# Mutating a nanobody against a bacteriophage protein

The site on this bacteriophage protein poses a mixed chemical problem. Its helices expose aromatic rings and bare glycine backbone among glutamates and lysines, so a binder must cover nonpolar surface while accommodating the charges beside it. All effects on binding are judged from computed structures of the complex and computed assessments of their interfaces, not from measurements.

Target: MERDELADDRMAFMAGEVGCVVFELIYNGIEINKDNIVGFLEGKRKAVGNVIHKGVLRDAAEMVRKGK

Starting nanobody: QVQLQESGGGLVQAGGSLRLSCAASGRTLSDYDVAWFRQTPGKEREFVAAISWDGDVTLYADSVKGRLTISRGNAKNTVSLQMNVLKPDDTAVYYCAASETFTLMSMPYWGQGTQVTVSS

Co-folded model of the target and the binder:
Amino acid sequence: MERDELADDRMAFMAGEVGCVVFELIYNGIEINKDNIVGFLEGKRKAVGNVIHKGVLRDAAEMVRKGK
Amino acid sequence: QVQLQESGGGLVQAGGSLRLSCAASGRTLSDYDVAWFRQTPGKEREFVAAISWDGDVTLYADSVKGRLTISRGNAKNTVSLQMNVLKPDDTAVYYCAASETFTLMSMPYWGQGTQVTVSS
């Protein structure tokens, strides 16, 4: 398996998690902004047990935090 | 399995305040993410506010942001909803709900509800 395929899979996982958070925010009438997306990702990160999943959520939150 | 009980509801005039509380029987809420929802007759239950188990993350519905505050007590055994500048549209049955997975779409544990009535 090429290293590029693993990086693509991780980016897709990160994007999927952000997408799920956006659905949670929209469904519940919560404003879509960086603080709310990061907050939800961090809340989920603290609740999941899998180390890879925790890392994906941490990295997704950081990517959103760095955005403009 | 956790059993939840809300308290603090009542009748208040518009512009007034109430403080709701959520507690678990036989267990502490310190292991659970907690959210408040509300429902009026004939409408879907709607999200109000949520707090993570450690208290670090809070989320609010746009309709209540700046007026309502969710918090945990010192030992994280209870969760409160401070409700200020209440409007008639805030009239509803308020439910607390708990989860171990930090999700709002499928909360597994629910209280019985407490009525809040805001008169103009």

Numbering is sequential along each chain and follows no antibody scheme. In the starting model, the binder's CDR3 loop meets target Glu24, Tyr27, Asn28, Phe40, Gly43 and Lys44. CDR2 lies along target Asn36 to Lys46, and the framework reaches the target loop around Ile30. Each variant is built on the best design so far, the incumbent, and compared with it.

Variant 1. When you put Leu104→Phe/Met105→Ile into the binder, predicted affinity rises. In CDR3, Phe104 keeps leucine's contact with target Phe40 and its backbone hydrogen bond to target Glu24, and adds one to target Asn28. Ile105 still rests against target Glu24 and Tyr27 but loses methionine's backbone bond. Pairing the aromatic rings may supply the gain, though neither mutation is isolated. Both carry forward.

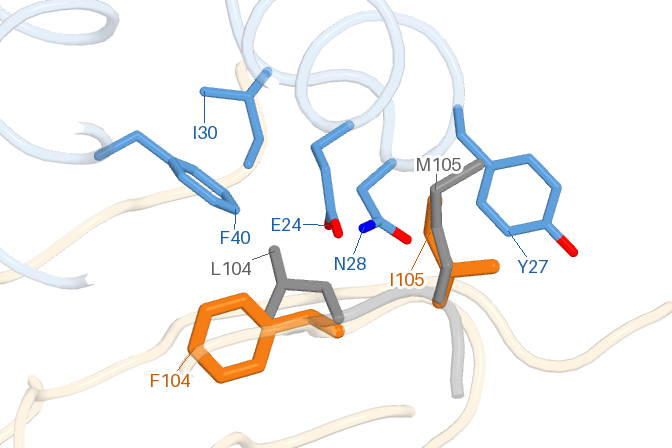
Leu104→Phe/Met105→Ile, with old side chains gray, new ones orange, and target residues, including Glu24, Tyr27, Asn28 and Phe40, blue. Only one of the repeated predictions is pictured each time, with dashes for its possible hydrogen bonds; the discussion ignores those that don't recur across predictions.

Variant 2. Checked in silico, Asp54→Asn/Val57→Leu/Phe102→Leu looks like a large downgrade. In the incumbent, CDR2's Asp54 forms a salt bridge with target Lys46, Val57 covers target Gly39, and CDR3's Phe102 lies across target Phe40, Gly43 and Lys44. The variant cannot be placed reliably, so blaming the lost charge or ring is an inference.

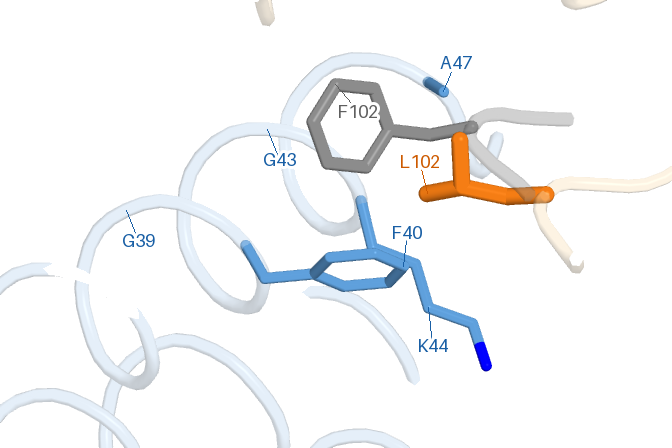
Phe102→Leu beside target Phe40, Gly43 and Lys44.

Variant 3. Val57→Ile/Thr103→Ser: a better binder, by prediction. Ile57 still covers target Gly39, and Ser103 keeps threonine's hydrogen bond to target Glu24. Isoleucine's extra carbon may better fill the space over glycine, but the unchanged contacts do not explain the gain. Both mutations join the incumbent.

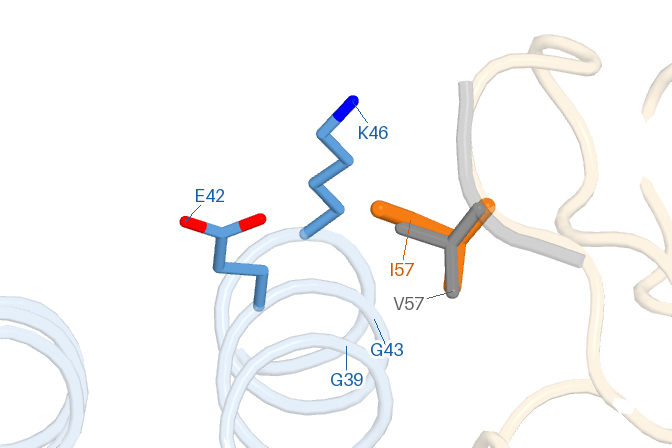
Val57→Ile near target Gly39, Glu42, Gly43 and Lys46.

Variant 4. Carrying Phe102→Leu/Phe104→Thr, the binder forms a modelled interaction far weaker than the incumbent's. Both rings that touched target Phe40 are gone, and no dependable binding position emerges. The smaller replacements probably cover that patch poorly.

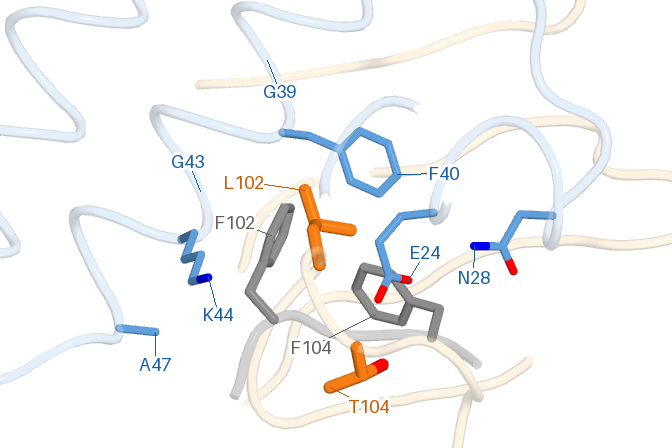
Phe102→Leu/Phe104→Thr with target Glu24, Asn28, Phe40 and Gly43.

Variant 5. The Asp33→Asn/Asp54→Val/Phe102→Leu variant is expected to lose much of its affinity. Asp33, in CDR1, only grazes target Ala47, so the likelier costs are the lost charge opposite target Lys46 and the lost ring over target Gly43. The new complex is too uncertain to confirm either.

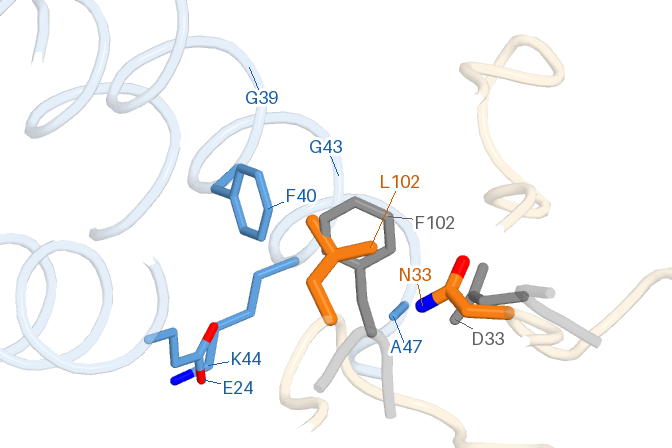
Phe102→Leu and Asp33→Asn near target Phe40, Gly43 and Ala47.

Variant 6. Asp56→Trp/Ile57→Asn: predicted binding deteriorates sharply versus the incumbent. A bulky neutral ring replaces another salt-bridge partner of target Lys46, and a polar amide replaces the hydrocarbon over target Gly39. Either could unsettle CDR2, and the model finds no convincing arrangement.

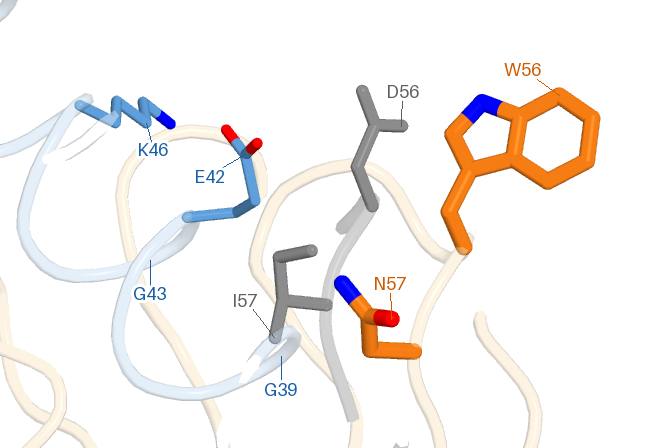
Asp56→Trp/Ile57→Asn beside target Gly39 and Lys46.

Variant 7. When you put Ile57→Glu/Ile105→Leu into the binder, computed affinity falls steeply. The isoleucines covered target Gly39 and target Glu24 and Tyr27, respectively; their replacements cannot be located with confidence. Glutamate is the stronger suspect, since burying a charge is costly and target Glu42 is nearby.

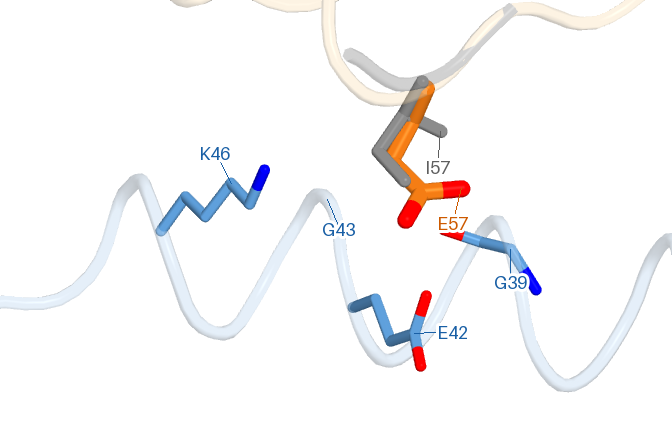
Ile57→Glu, laid onto the earlier design's pose, near target Gly39 and Glu42.

Variant 8. Checked in silico, Ile57→Ser/Thr101→Ser/Phe104→Tyr looks like a major downgrade. Thr101 only brushes target Ala47, so reduced cover over target Gly39 or a new hydroxyl near target Phe40 seems more important. Without a trustworthy structure, these remain guesses.

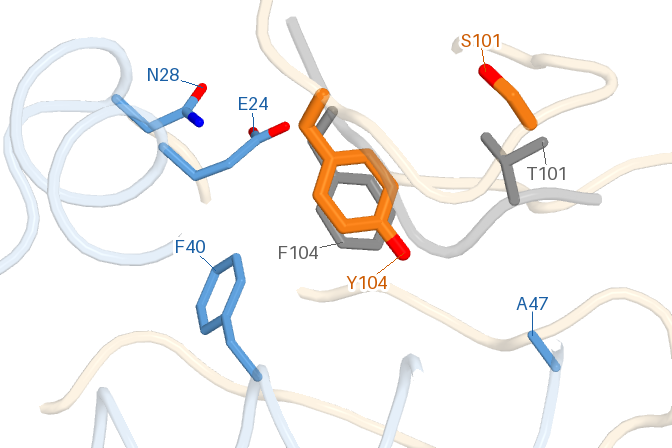
Phe104→Tyr and Thr101→Ser with target Glu24, Asn28, Phe40 and Ala47.

Variant 9. Asp56→Leu/Phe102→Ser/Phe104→Trp: a far worse binder, by prediction. The binder gives up a charge paired with target Lys46, and of its rings against target Phe40, one disappears and the other grows. Its placement becomes uncertain, and any of these changes could be responsible.

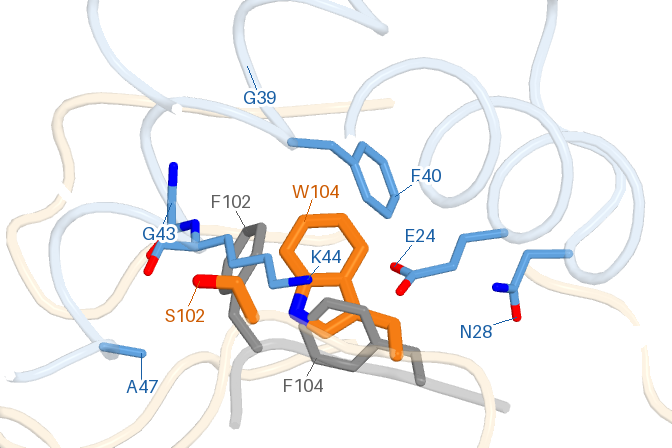
Phe102→Ser and Phe104→Trp around target Asn28, Phe40 and Gly43.

Variant 10. Carrying Ile57→Ser/Phe102→Val/Ser103→Tyr, the binder is predicted to hold the target far more weakly than the incumbent does. The side chains over target Gly39 and Gly43 shrink, while a large ring replaces the serine bonded to target Glu24. No clear binding mode remains, perhaps because gaps and crowding arise together.

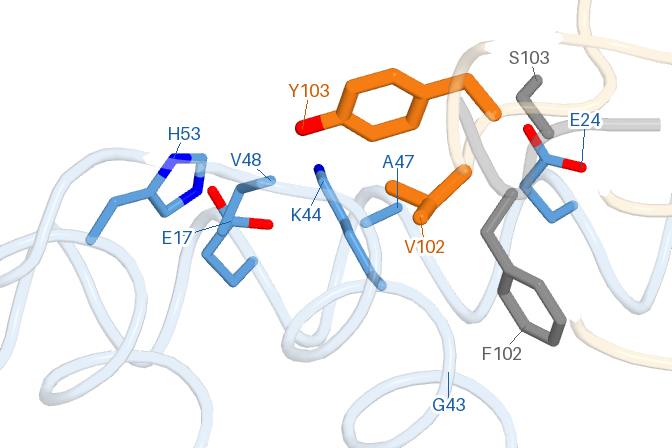
Phe102→Val and Ser103→Tyr, laid onto the earlier design's pose, near target Glu24, Gly43 and Lys44.

Variant 11. The Phe102→Leu/Ser103→His variant is expected to lose affinity heavily. Histidine can donate a hydrogen bond, but may not fit where serine meets target Glu24. Leucine lacks the flat face that phenylalanine lays over target Gly43. The complex is too poorly defined to separate these explanations.

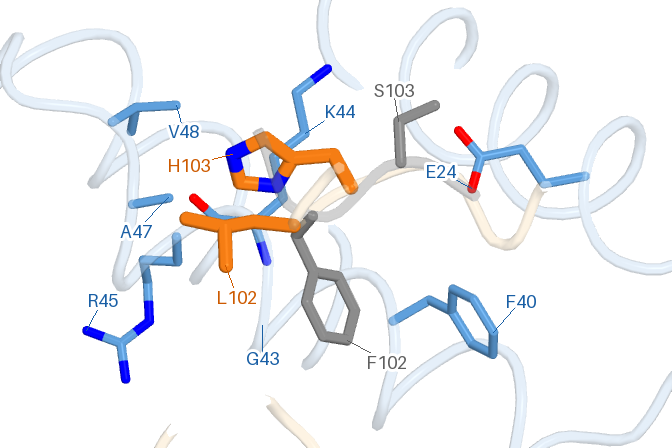
Phe102→Leu/Ser103→His beside target Glu24, Phe40, Gly43 and Lys44.

Variant 12. Ser103→Leu/Ile105→Pro: modelled binding deteriorates greatly versus the incumbent. Leucine has no hydroxyl to offer target Glu24, and proline restricts the backbone where isoleucine leaned on target Glu24 and Tyr27. CDR3 may lose its fit, although no reliable structure shows how.

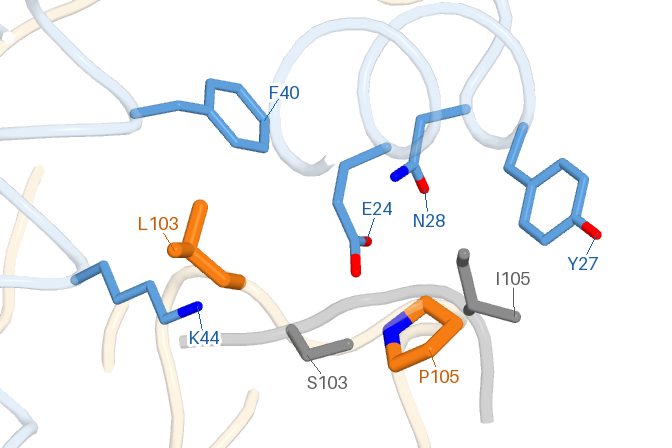
Ser103→Leu/Ile105→Pro with target Glu24, Tyr27 and Asn28.

Variant 13. When you put Ile57→Phe/Phe104→Tyr into the binder, predicted affinity drops sharply. Tyr104 keeps phenylalanine's contacts, Phe57 reaches target Phe40 as well as Gly39, and binder Leu59 gains target Leu25 and Ile30. However, framework Asp62 loses its backbone hydrogen bond to target Gly29. The added bulk may shift the binder, so that more contact need not mean a better fit.

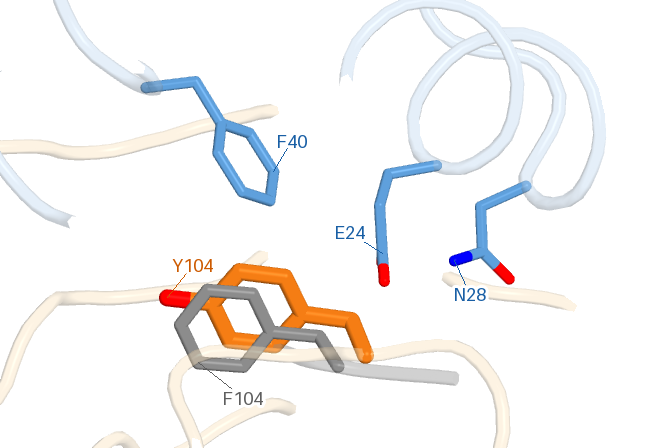
Phe104→Tyr beside target Glu24, Asn28 and Phe40.

Variant 14. Checked in silico, Asp33→Asn/Trp53→Ala/Thr101→Glu looks like an upgrade. Binder positions 33 and 101 still only skim target Ala47. In CDR2, Ala53 loses tryptophan's hydrogen bond to the backbone of target Lys46 and makes no lasting contact. These contacts do not explain the gain; removing bulk or relocating a negative charge might contribute. All three mutations carry forward.

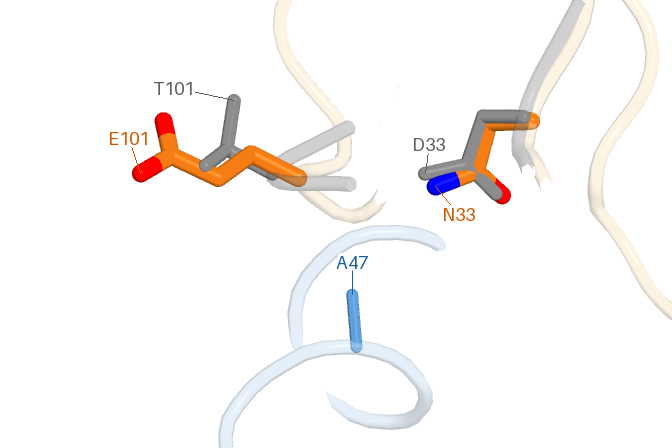
Thr101→Glu and Asp33→Asn near target Ala47.

Variant 15. Ser52→Thr/Phe104→Leu: a much worse binder in the prediction. Thr52 grazes target Gly43, where serine had no consistent contact. Leu104 still touches target Phe40 but loses the backbone bond to target Asn28, and framework Lys65 loses its salt bridge to target Glu31. New contacts from binder Ile57, Asp62 and Ile105 apparently do not compensate. Together with variant 1, this suggests that phenylalanine seats the loop better.

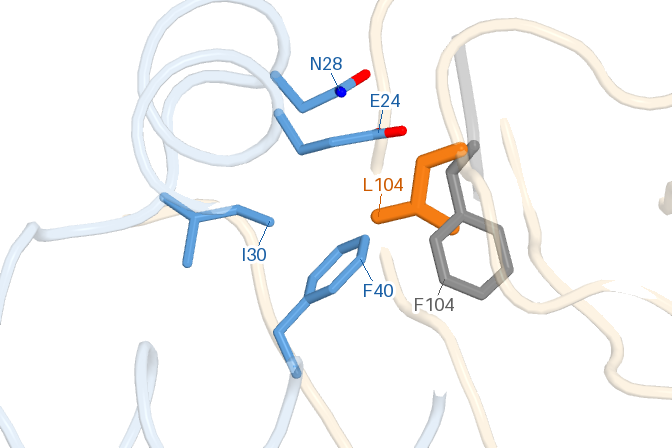
Phe104→Leu with target Glu24, Asn28, Ile30 and Phe40.

Variant 16. Carrying Asp54→Asn/Phe102→Met, the binder forms a computed interaction weaker than the incumbent's. Flexible Met102 preserves the contacts with target Phe40, Gly43 and Lys44, and binder Ile105 gains target Phe23. Asn54 disengages, however, and binder Asp56 also loses its salt bridge to target Lys46. The lost charge pairing is a plausible cause, though methionine may share the blame.

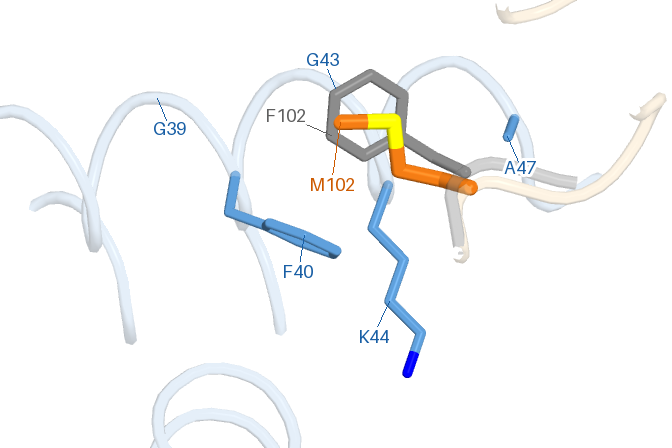
Phe102→Met beside target Phe40, Gly43 and Lys44.

Variant 17. The Phe102→Leu/Phe104→Asp variant is expected to lose a great deal of affinity. As in variant 4, both rings against target Phe40 vanish and the binder has no settled position. Aspartate would also bring a negative charge near target Glu24, probably an added penalty.

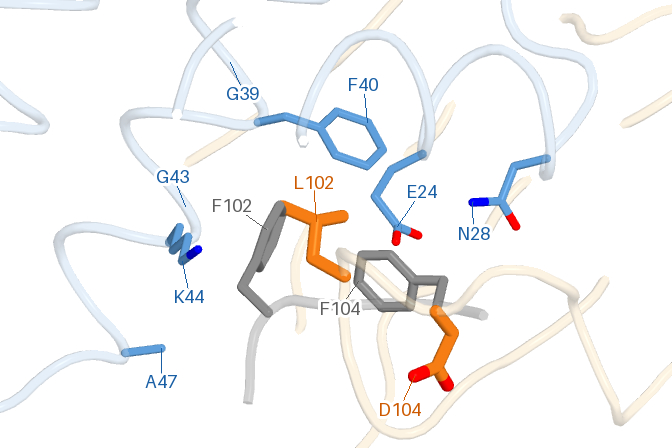
Phe102→Leu/Phe104→Asp near target Glu24, Asn28, Phe40 and Gly43.

Variant 18. Asp54→Glu/Glu100→Val/Phe104→Tyr: predicted binding deteriorates severely versus the incumbent. Glu54 keeps the bridge to target Lys46, position 100 still brushes target Ala47, and Tyr104 retains phenylalanine's contacts. Binder Asp62 even gains a hydrogen bond to the backbone of target Glu31. The contacts leave the loss unexplained, but Tyr104 is shared with variants 8 and 13, which casts suspicion on its hydroxyl.

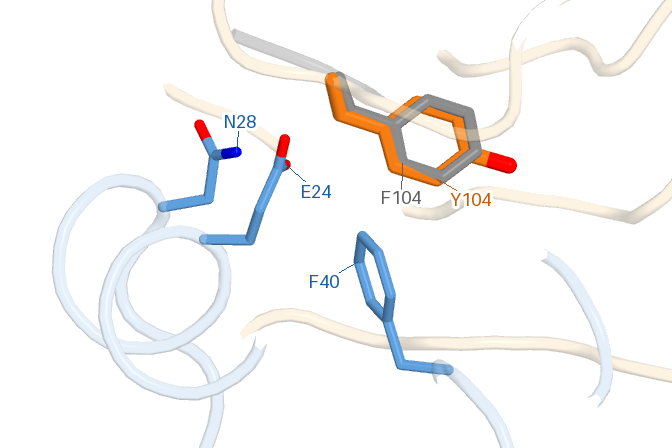
Phe104→Tyr with target Glu24, Asn28 and Phe40.

Variant 19. When you put Phe104→His/Ile105→Val into the binder, modelled affinity falls a long way. His104 stays against target Phe40 but loses the backbone bond to target Asn28. Val105 reaches target Tyr27 but no longer Glu24, and binder Lys65 loses its bridge to target Glu31. A smaller, more polar ring and a shorter neighbour probably fill this surface less well.

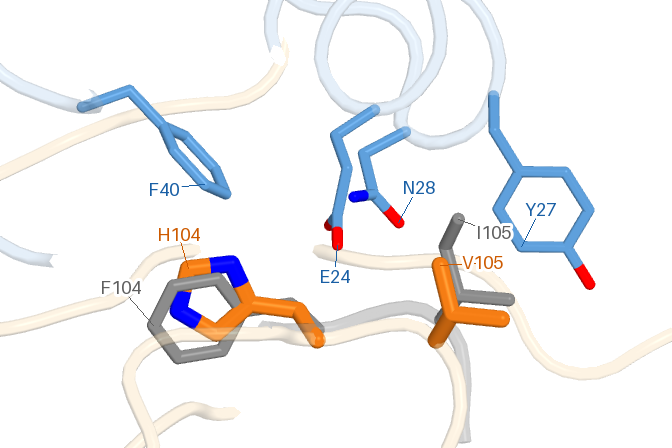
Phe104→His/Ile105→Val beside target Glu24, Tyr27, Asn28 and Phe40.

The best design overall is variant 14, which carries Asp33→Asn/Trp53→Ala/Val57→Ile/Thr101→Glu/Thr103→Ser/Leu104→Phe/Met105→Ile. Its interface is modelled with confidence, and it is predicted to bind far better than the starting nanobody.

Final sequence: QVQLQESGGGLVQAGGSLRLSCAASGRTLSDYNVAWFRQTPGKEREFVAAISADGDITLYADSVKGRLTISRGNAKNTVSLQMNVLKPDDTAVYYCAASEEFSFISMPYWGQGTQVTVSS

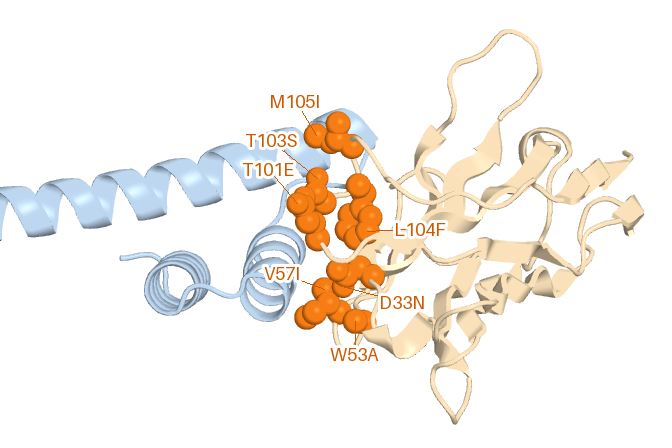
The final complex, with the target pale blue, the binder pale orange, and side chains that differ from the start as orange spheres.

For this target, the predictions favor a nonpolar centre with polar anchors around it. Because mutations always come in groups here, each positional preference is an inference. In CDR3, the favored residues are Phe102 across target Phe40, Gly43 and Lys44, and Phe104 against target Phe40, with its backbone bonded to target Glu24 and Asn28. Between them, binder position 103 suits a small hydroxyl side chain for target Glu24, while Ile105 covers target Glu24 and Tyr27.

In CDR2, the predictions favor a medium-sized hydrophobic residue, Ile57, over target Gly39, and aspartates at 54 and 56 for target Lys46. Several unmutated binder residues complete the interface: Leu59 on target Asn36 and Phe40, Phe47 on target Asn28 and Ile30, Asp62 bonded through its backbone to target Gly29, and Lys65 paired with target Glu31.

The predictions disfavor designs that remove either CDR2 acid, make binder position 57 polar or aromatic, put a bulky residue at 103, or replace either CDR3 phenylalanine, even with something as similar as tyrosine at 104.